Nanobody variants against citrate lyase acyl carrier protein

The starting design is a 123-residue nanobody that sits against the strands of its target, bacterial citrate lyase acyl carrier protein, using all three CDR loops.

Target: MSVQIKPSQAGTLESSDILIMLAPAEPGTGISIELVSPTIHQFGDQIKKVITDTLQANGIKDILVHANDKGAWDYAVEARVKTAILRAIS

Starting nanobody: EVQLLESGGGEVQPGGSLRLSCAASGFTFSDYYMSWYRQAPGKQREWVSTILPSEMKMYAESVKGRFTISRDNAKNTLYLQMSSLRAEDTAVYYCARPKDPGGPVFSPDQLVWGQGTLVTVKP

Co-folded model of the target and the binder:
């Protein structure tokens, strides 16, 4: 049985957390991120970079990501993405 | 009060098409992630598709390429266009939203549900 990306989620909508949702994408899509954040103007690019870097470090080339950030720090963003990846491949 | 009312189910031949609708009321529909789920007899509810307020669309692998989710925010209505229907698509189809507008959509116990509409694909 091939390992496929399953829809997955990690995190919460609580203060200082981020809800990460992953869904499969067609090959060639790349990493497509939709981000909602109260700090999107100040930190949106950094949040997207942490998400992208974490996915790439785990070998993910094509994926749809929806992130609903409630003020998460970078270490929490990375942790939630890693958890969502583990759930997506299990 | 929050209401989700599915319609458009029925009997169809293999390869056929149906369009499901979900009329929503009692909340700001345009703010919510909206999902379709289905439940075949004797099985757990299975995620089918989600559409975000941004119109980003996500599909289960089993329906990708055959089903199209859409929404009409002016009419507070969620749609599922189903084509190339197969026997395994036979199920009660449910409209769902999370408890909060941007809440998780893959945890059935955290969703608010409609009553369902039956789709039967005849052998």
């Amino acid at each position: 049985m091939s390992v496929q990306i399953k829809p997955s989620q990690a995190g919460t909508l609580e203060s200082s957390d981020i809800l990460i949702m992953l869904a499969p994408a067609e090959p060639g899509t790349g990493i497509s991120i939709e981000l909602v954040s109260p700090t999107i103007h100040q930190f949106g690019d950094q949040i997207k970079k942490v998400i992208t870097d974490t996915l790439q470090a785990n070998g993910i080339k094509d994926i749809l990501v929806h992130a609903n950030d409630k003020g998460a720090w970078d270490y929490a963003v990375e942790a939630r993405v890693k958890t969502a990846i583990l759930r997506a491949i299990s | 009060e929050v209401q989700l009312l599915e319609s458009g189910g029925g009997e169809v031949q293999p390869g056929g098409s149906l369009r499901l609708s979900c009329a929503a009321s009692g909340f700001t529909f345009s703010d919510y992630y909206m999902s379709w789920y289905r439940q075949a007899p004797g099985k757990q509810r299975e995620w089918v598709s989600t559409i975000l307020p941004s119109e980003m669309k996500m599909y289960a692998e089993s329906v990708k390429g055959r089903f199209t989710i859409s929404r009409d925010n002016a009419k507070n209505t969620l749609y599922l266009q189903m084509s190339s229907l197969r026997a395994e698509d036979t199920a009660v189809y449910y409209c769902a939203r999370p408890k909060d507008p941007g809440g998780p959509v893959f945890s059935p116990d955290q969703l608010v549900w409609g009553q369902g509409t039956l789709v039967t694909v005849k052998p």

Numbering runs sequentially along each chain and follows no antibody scheme. The binder's CDR1 meets target Met21 and His66, while CDR2 reaches target Ala23, Glu34 and His66. CDR3 lies along target Pro7, Ser8 and Gln9 and also touches Leu19, Met21 and Asn68. The binder's framework adds Trp47, against target Pro7. All structures and outcomes here come from comparing computer predictions of the interface, and none is measured.

1. Q: Binder Tyr33, in CDR1, rests on target Met21 and His66 and hydrogen-bonds to the histidine. What does Y33N do?
A: Predicted binding is greatly improved, and this becomes the best design so far. Asn33 only grazes Met21, but binder Val105 now packs against that methionine and binder Gln110 hydrogen-bonds to target Gln9. Removing the bulky ring may let CDR3 settle more closely onto the target.

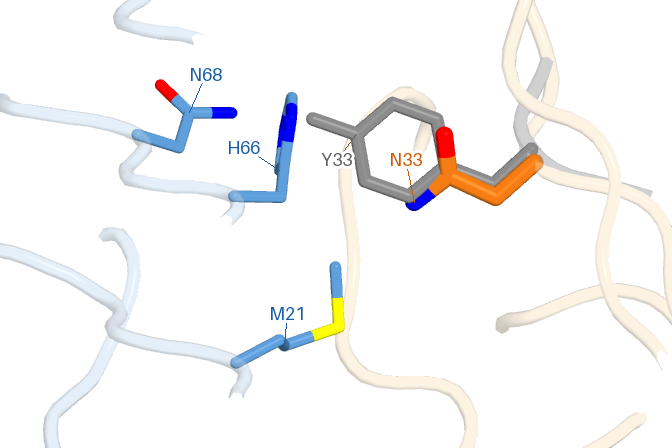
Y33N beside target Met21, His66 and Asn68, with the old side chain in gray, the new one in orange and target residues in blue. Only one of the repeated predictions is pictured each time, with dashes for its possible hydrogen bonds; only those that persist from model to model count as bonds in the text.

2. Q: In CDR3, Phe106 covers target Pro7, Ser8, Gln9 and Met21, with a backbone hydrogen bond to Gln9. How does F106L fare?
A: By the model, this design is far less likely to bind, so Phe106 stays. Leucine keeps all those contacts except Met21. Elsewhere, binder Glu61, Lys64 and Pro104 part from target Pro24, Glu26 and Gln9, respectively. Leucine's branched shape may fit poorly here, though the contacts alone do not establish the cause.

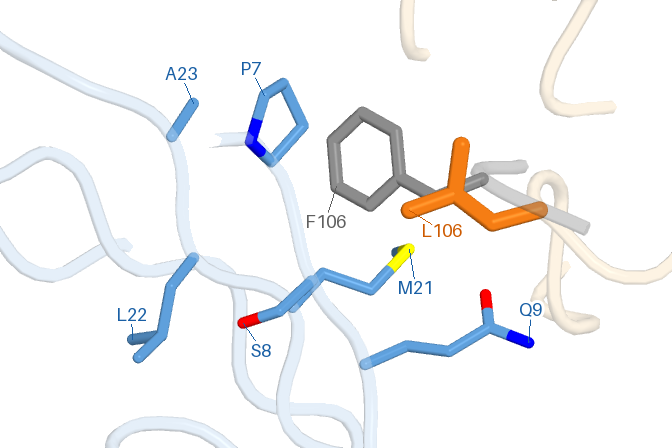
F106L with target Pro7 to Gln9 and Met21 to Ala23.

3. Q: Glu55, in CDR2, makes no lasting contact with the target. What follows from E55G?
A: Predicted binding is essentially unchanged, and the best design so far stands. Glycine makes no lasting contact either, which probably explains why the charged side chain can be removed with so little effect.

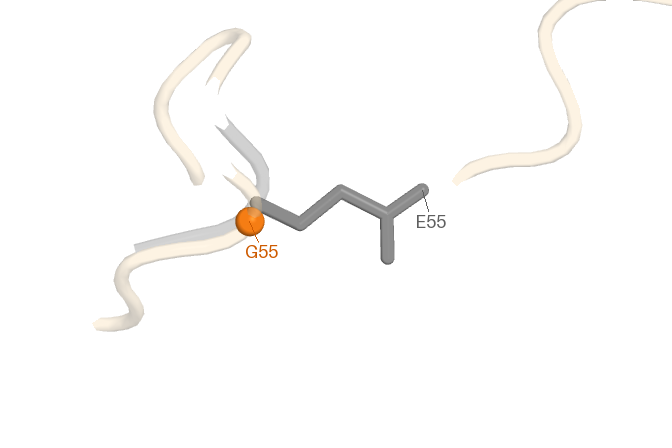
E55G, with no target residue near enough to be drawn.

4. Q: Binder Asn33 only brushes target Met21. What happens with N33R?
A: Predicted binding is sharply reduced, and Asn33 is retained. The model cannot place this nanobody on the target with confidence, so there are no new contacts to interpret. A long, charged arginine is plausibly hard to accommodate beside the hydrophobic methionine.

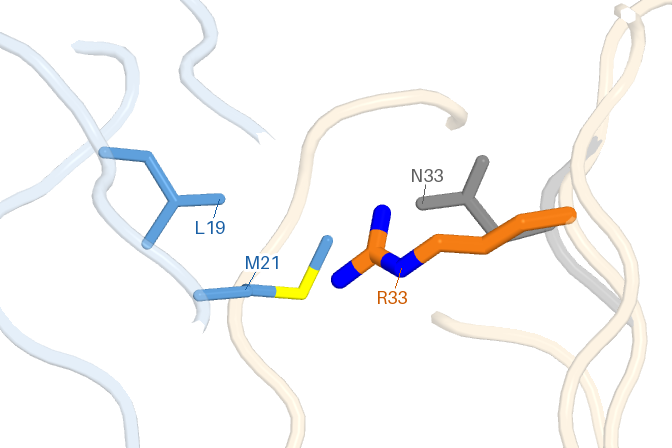
N33R laid onto the earlier design's pose, near target Leu19 and Met21.

5. Q: Ser54, in CDR2, hydrogen-bonds to target Glu34. What is the effect of S54R?
A: The design is about as likely to bind as before, by the model, and the mutation is not kept. Arg54 lies against Glu34 in place of the hydrogen bond. Binder Leu52 also reaches Glu34, while binder Met56 trades target Leu64 for Ser32 and Ile33. These changes may cancel out, and pairing opposite charges brings no evident advantage.

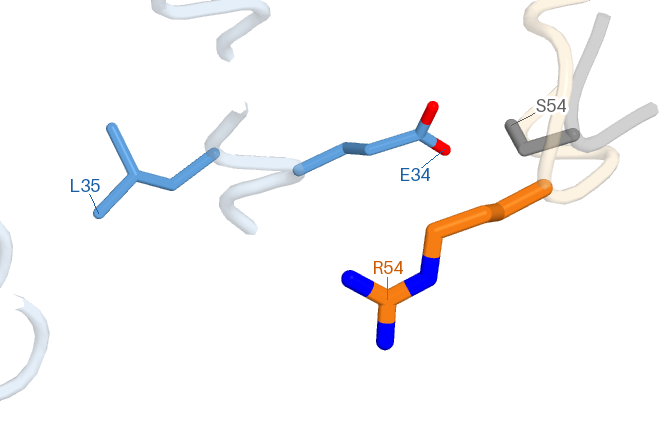
S54R next to target Glu34 and Leu35.

6. Q: The backbone of Gly102, in CDR3, hydrogen-bonds to target Asn68. What does G102Y change?
A: It greatly reduces predicted binding, so glycine stays. Tyr102 keeps the backbone bond and touches target Val36, and binder Ser54 and Asp100 gain packing against target Glu34 and Leu13, respectively. However, target Gln9 loses its contact with binder Pro104 and its hydrogen bond to the backbone of binder Val105. Making room for the ring may pull that part of CDR3 out of position.

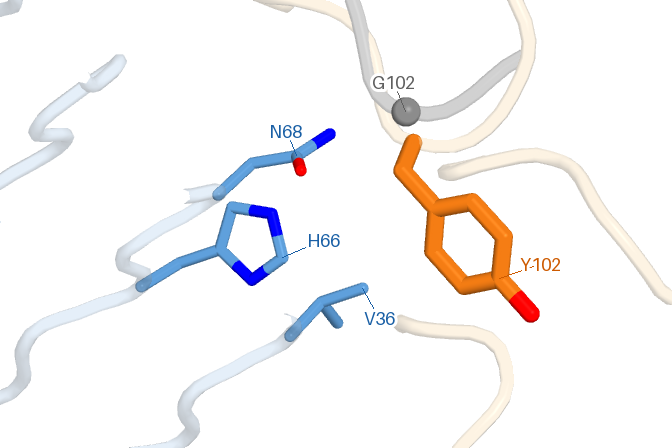
G102Y among target Val36, His66 and Asn68.

7. Q: Binder Asn33 grazes target Met21, binder Glu55 has no steady partner, and Ser107 in CDR3 hydrogen-bonds to target Gln9. How does N33F+E55G+S107D compare?
A: The model finds it much less likely to bind, and it is set aside. The nanobody shifts on the target: Phe33 lies against target Leu13 and Leu19, while Gly55 and Asp107 hold no stable contact. CDR2 rearranges its packing around target Met21 and His66 and loses the hydrogen bond to Glu34. The ring at position 33 could drive the shift, but this design does not separate the mutations.

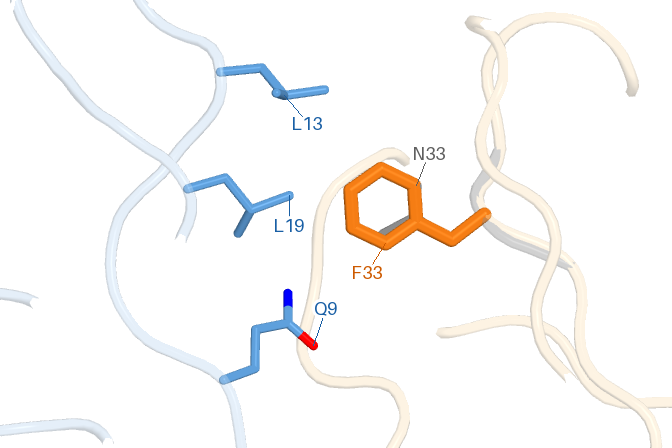
N33F with target Gln9, Leu13 and Leu19, the old binder laid onto the new pose.

8. Q: Binder Glu55 has no regular contact, Phe106 spans target Pro7 to Gln9 and Met21, and binder Ser107 hydrogen-bonds to Gln9. What comes of E55G+F106M+S107D?
A: Predicted binding is improved, making this the best design so far, and all three mutations carry forward alongside Y33N. Met106 keeps the packing along Pro7 to Gln9 and the backbone bond to Gln9, to which Asp107 also hydrogen-bonds. Binder Leu52, Met56 and Met58 gain contacts with target Met21, His66 and Pro7, respectively. Closer seating of CDR2 may explain the gain, though no single mutation can be credited. The contacts lost with F106L are lost here too, so those losses alone cannot explain the leucine result.

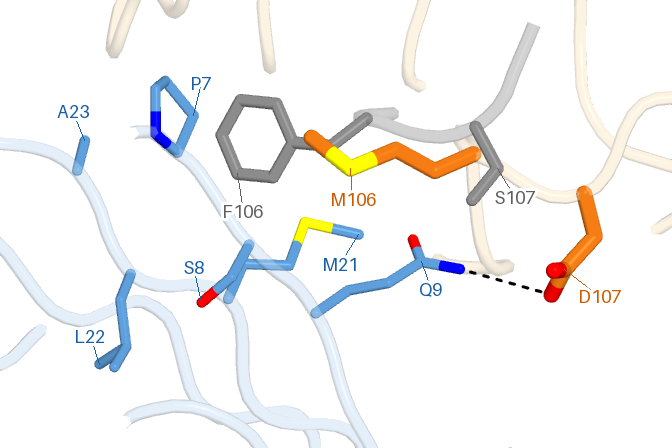
F106M+S107D with target Pro7 to Gln9 and Met21 to Ala23.

9. Q: In CDR3, Pro104 rests on target Leu19 and Val105 on target Met21, while Asp107 and the Val105 backbone hydrogen-bond to target Gln9. What does P104T+V105Y+D107N do?
A: Predicted binding drops steeply, and none of the mutations is kept. No reliable arrangement of the complex emerges. Losing proline's rigidity while enlarging its neighbor may distort the loop, but the share of each mutation is unknown.

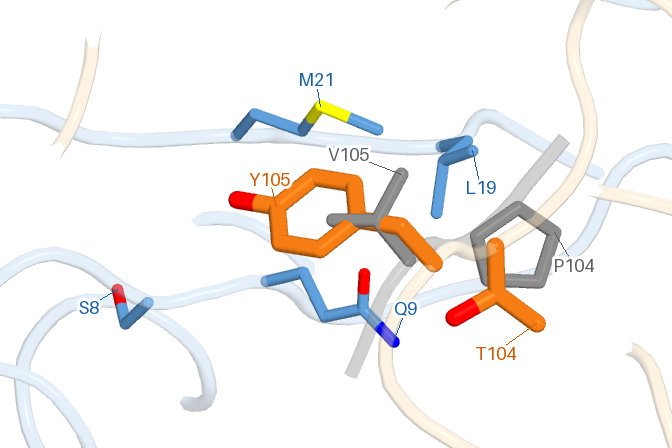
P104T+V105Y laid onto the earlier design's pose, beside target Ser8, Gln9, Leu19 and Met21.

10. Q: Binder Gly102 and Gly103 skim target Leu13, Leu19 and Met21, with Gly102 also near target Asn68, and binder Met106 lies along target Pro7 to Gln9. What is the result of G102F+G103Q+M106I?
A: This design is far less likely to bind, by the model, and is dropped. Its position on the target is uncertain. Side chains in place of the glycines may crowd the loop, and branched isoleucine may fit less easily than flexible methionine.

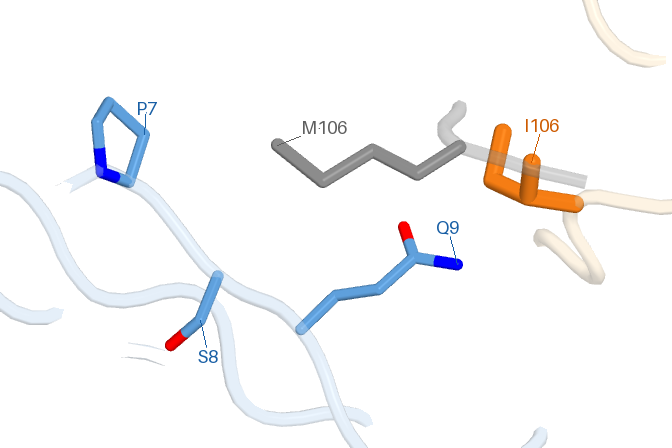
M106I laid onto the earlier design's pose, by target Pro7, Ser8 and Gln9.

11. Q: Binder Asn33 still makes only glancing contact with target Met21. What does N33F do alone?
A: Predicted binding is much reduced, so Asn33 remains. Phe33 packs against target Met21 and His66, as the original tyrosine does, while binder Met56 loses His66 and binder Val105 loses Met21. An aromatic ring here seems to compete with the other loops for the same surface. Taken together, tyrosine, arginine and phenylalanine suggest that this position has little tolerance for bulk.

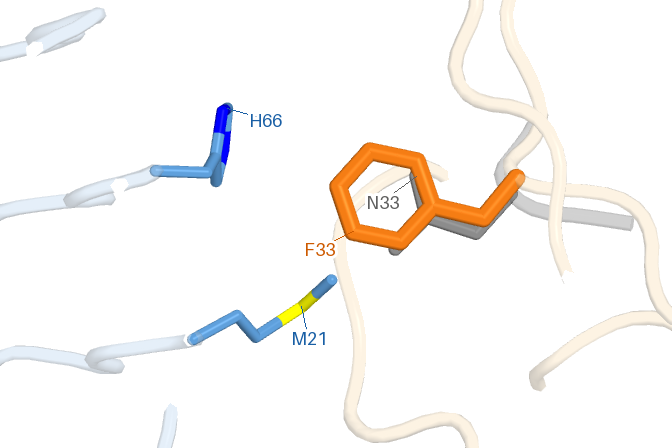
N33F beside target Met21 and His66.

12. Q: Leu52 in CDR2 contacts target Met21 and His66. Binder Gly103 skims target Leu13, Leu19 and Met21, and binder Val105 touches Met21 and bonds through its backbone to target Gln9. How does L52Y+G103S+V105Y fare?
A: The model rates binding as far less likely, and the best design so far is retained. There is no dependable placement from which to read contacts. Each mutation enlarges a residue near Met21, so crowding is a reasonable guess.

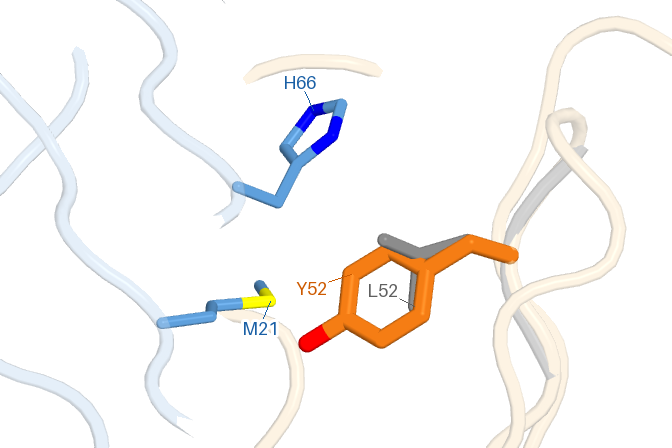
L52Y laid onto the earlier design's pose, with target Met21 and His66.

13. Q: Binder Asn33 brushes target Met21, binder Gly102 lightly touches target Leu13, Leu19, Met21 and Asn68, and binder Met106 follows target Pro7 to Gln9. What happens with N33F+G102Y+M106F?
A: A large reduction in predicted binding follows, and the design is not adopted. The model reaches no trustworthy complex. N33F and G102Y are each unfavorable alone, which makes them likelier causes than the return of Phe106, a residue present in an earlier best design.

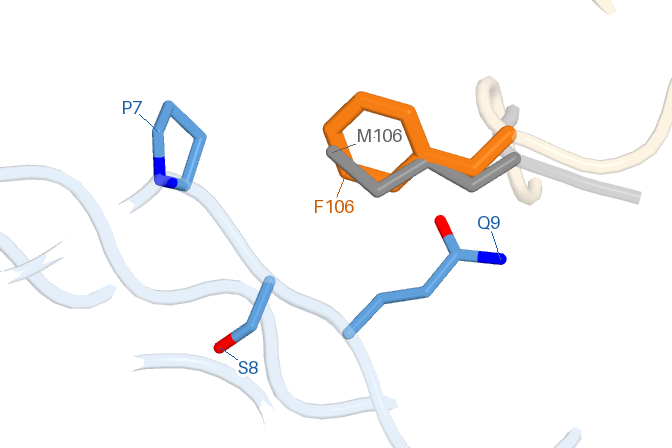
M106F next to target Pro7, Ser8 and Gln9.

14. Q: Binder Asp107 hydrogen-bonds to target Gln9. What is the effect of D107V?
A: The nanobody becomes much less likely to bind, by the model, so aspartate stays. Val107 hardly reaches Gln9, and its nonpolar side chain cannot form a hydrogen bond. Serine and aspartate can both make that bond, suggesting that a small polar residue suits this position.

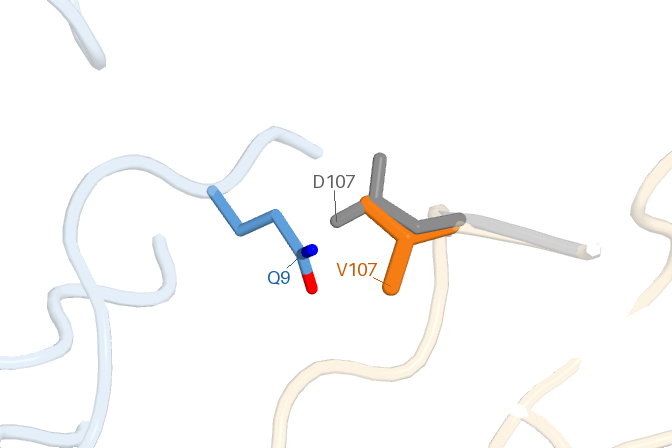
D107V beside target Gln9.

15. Q: Binder Pro104 sits against target Leu19. What does P104H bring?
A: Predicted binding is strongly reduced, and proline is kept. The variant cannot be positioned with any certainty, so contacts offer no explanation. Histidine is larger and more polar than proline, and may be a poor partner for the hydrophobic leucine.

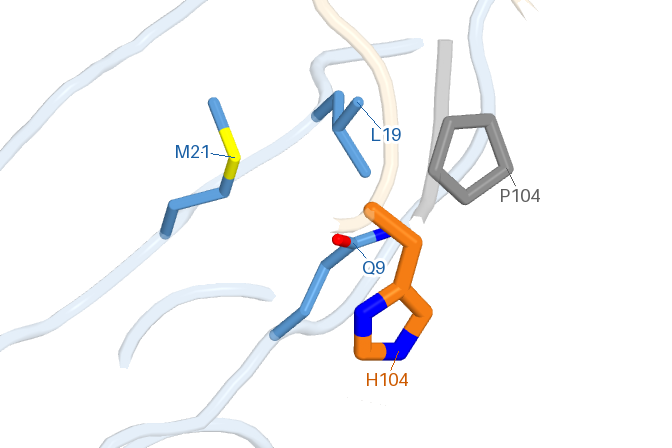
P104H with target Gln9, Leu19 and Met21.

16. Q: Starting again from binder Pro104 against target Leu19, how does P104M compare?
A: It too is far less likely to bind, by the model, and is not carried forward. The prediction again leaves the placement unresolved. Since methionine is nonpolar, hydrophobicity alone appears insufficient. Proline's compact ring, or its restraint of the backbone, is probably what matters.

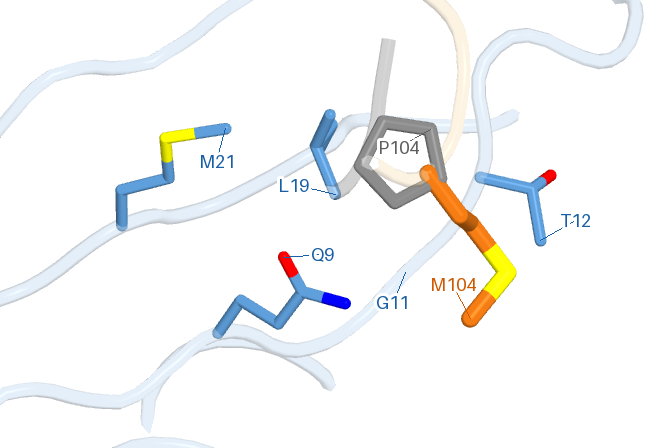
P104M laid onto the earlier design's pose, near target Gln9, Gly11, Thr12, Leu19 and Met21.

17. Q: Tyr59 in CDR2 just reaches target Pro7, binder Gly103 skims target Leu13, Leu19 and Met21, and binder Pro104 rests on Leu19. What follows from Y59L+G103Y+P104S?
A: Predicted binding is greatly reduced, and the mutations are discarded. The model settles on no convincing way to dock this design. The single mutations at position 104 suggest that losing proline could be enough, although the other changes may contribute.

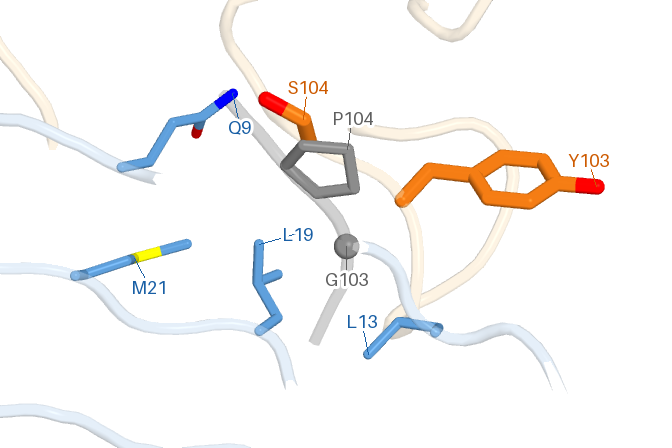
G103Y+P104S laid onto the earlier design's pose, with target Gln9, Leu13, Leu19 and Met21.

The best design overall is design 8, which differs from the start by Y33N+E55G+F106M+S107D. By the model, it is far more likely to bind than the starting design, and its interface is predicted with confidence.

Final nanobody: EVQLLESGGGEVQPGGSLRLSCAASGFTFSDYNMSWYRQAPGKQREWVSTILPSGMKMYAESVKGRFTISRDNAKNTLYLQMSSLRAEDTAVYYCARPKDPGGPVMDPDQLVWGQGTLVTVKP

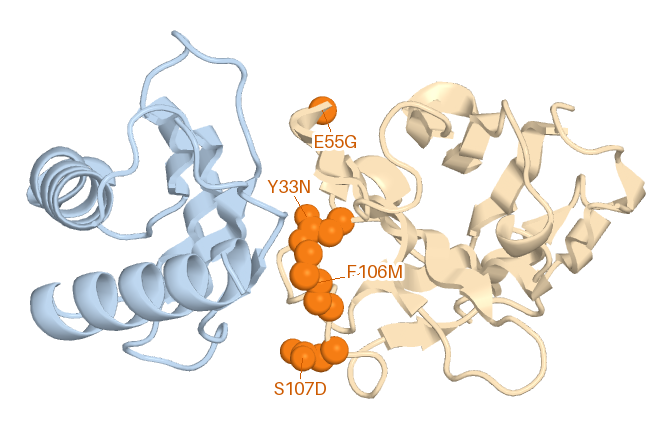
The whole final complex, with the target in pale blue, the binder in pale orange and the side chains that differ from the start as orange spheres.

Against this target, the predictions favor a binder whose CDR3 lies closely along target Pro7 to Gln9 and over Leu19 and Met21. Binder positions 104 to 107 carry that contact. The favored set is proline at 104, compact valine at 105, methionine at 106 (phenylalanine also serves in earlier designs) and a small hydrogen-bonding residue at 107. Target Gln9 is the main polar anchor, bonding to residue 107 and to the backbones of 105 and 106.

Around this core, hydrophobic binder residues Trp47, Leu52, Met56 and Met58 cover target Pro7, Met21, Ala23, Leu64 and His66. Binder position 54 accepts serine or arginine beside target Glu34, and position 55 accepts glutamate or glycine. The predictions also favor leaving room, with a small residue such as asparagine at 33 and glycines at 102 and 103, although 103 and 105 are varied only in combinations. They weigh against bulky residues at 33 or 102, replacing Pro104, leucine at 106 and valine at 107. A larger side chain can gain contacts of its own here and still reduce predicted binding, probably by displacing its neighbors.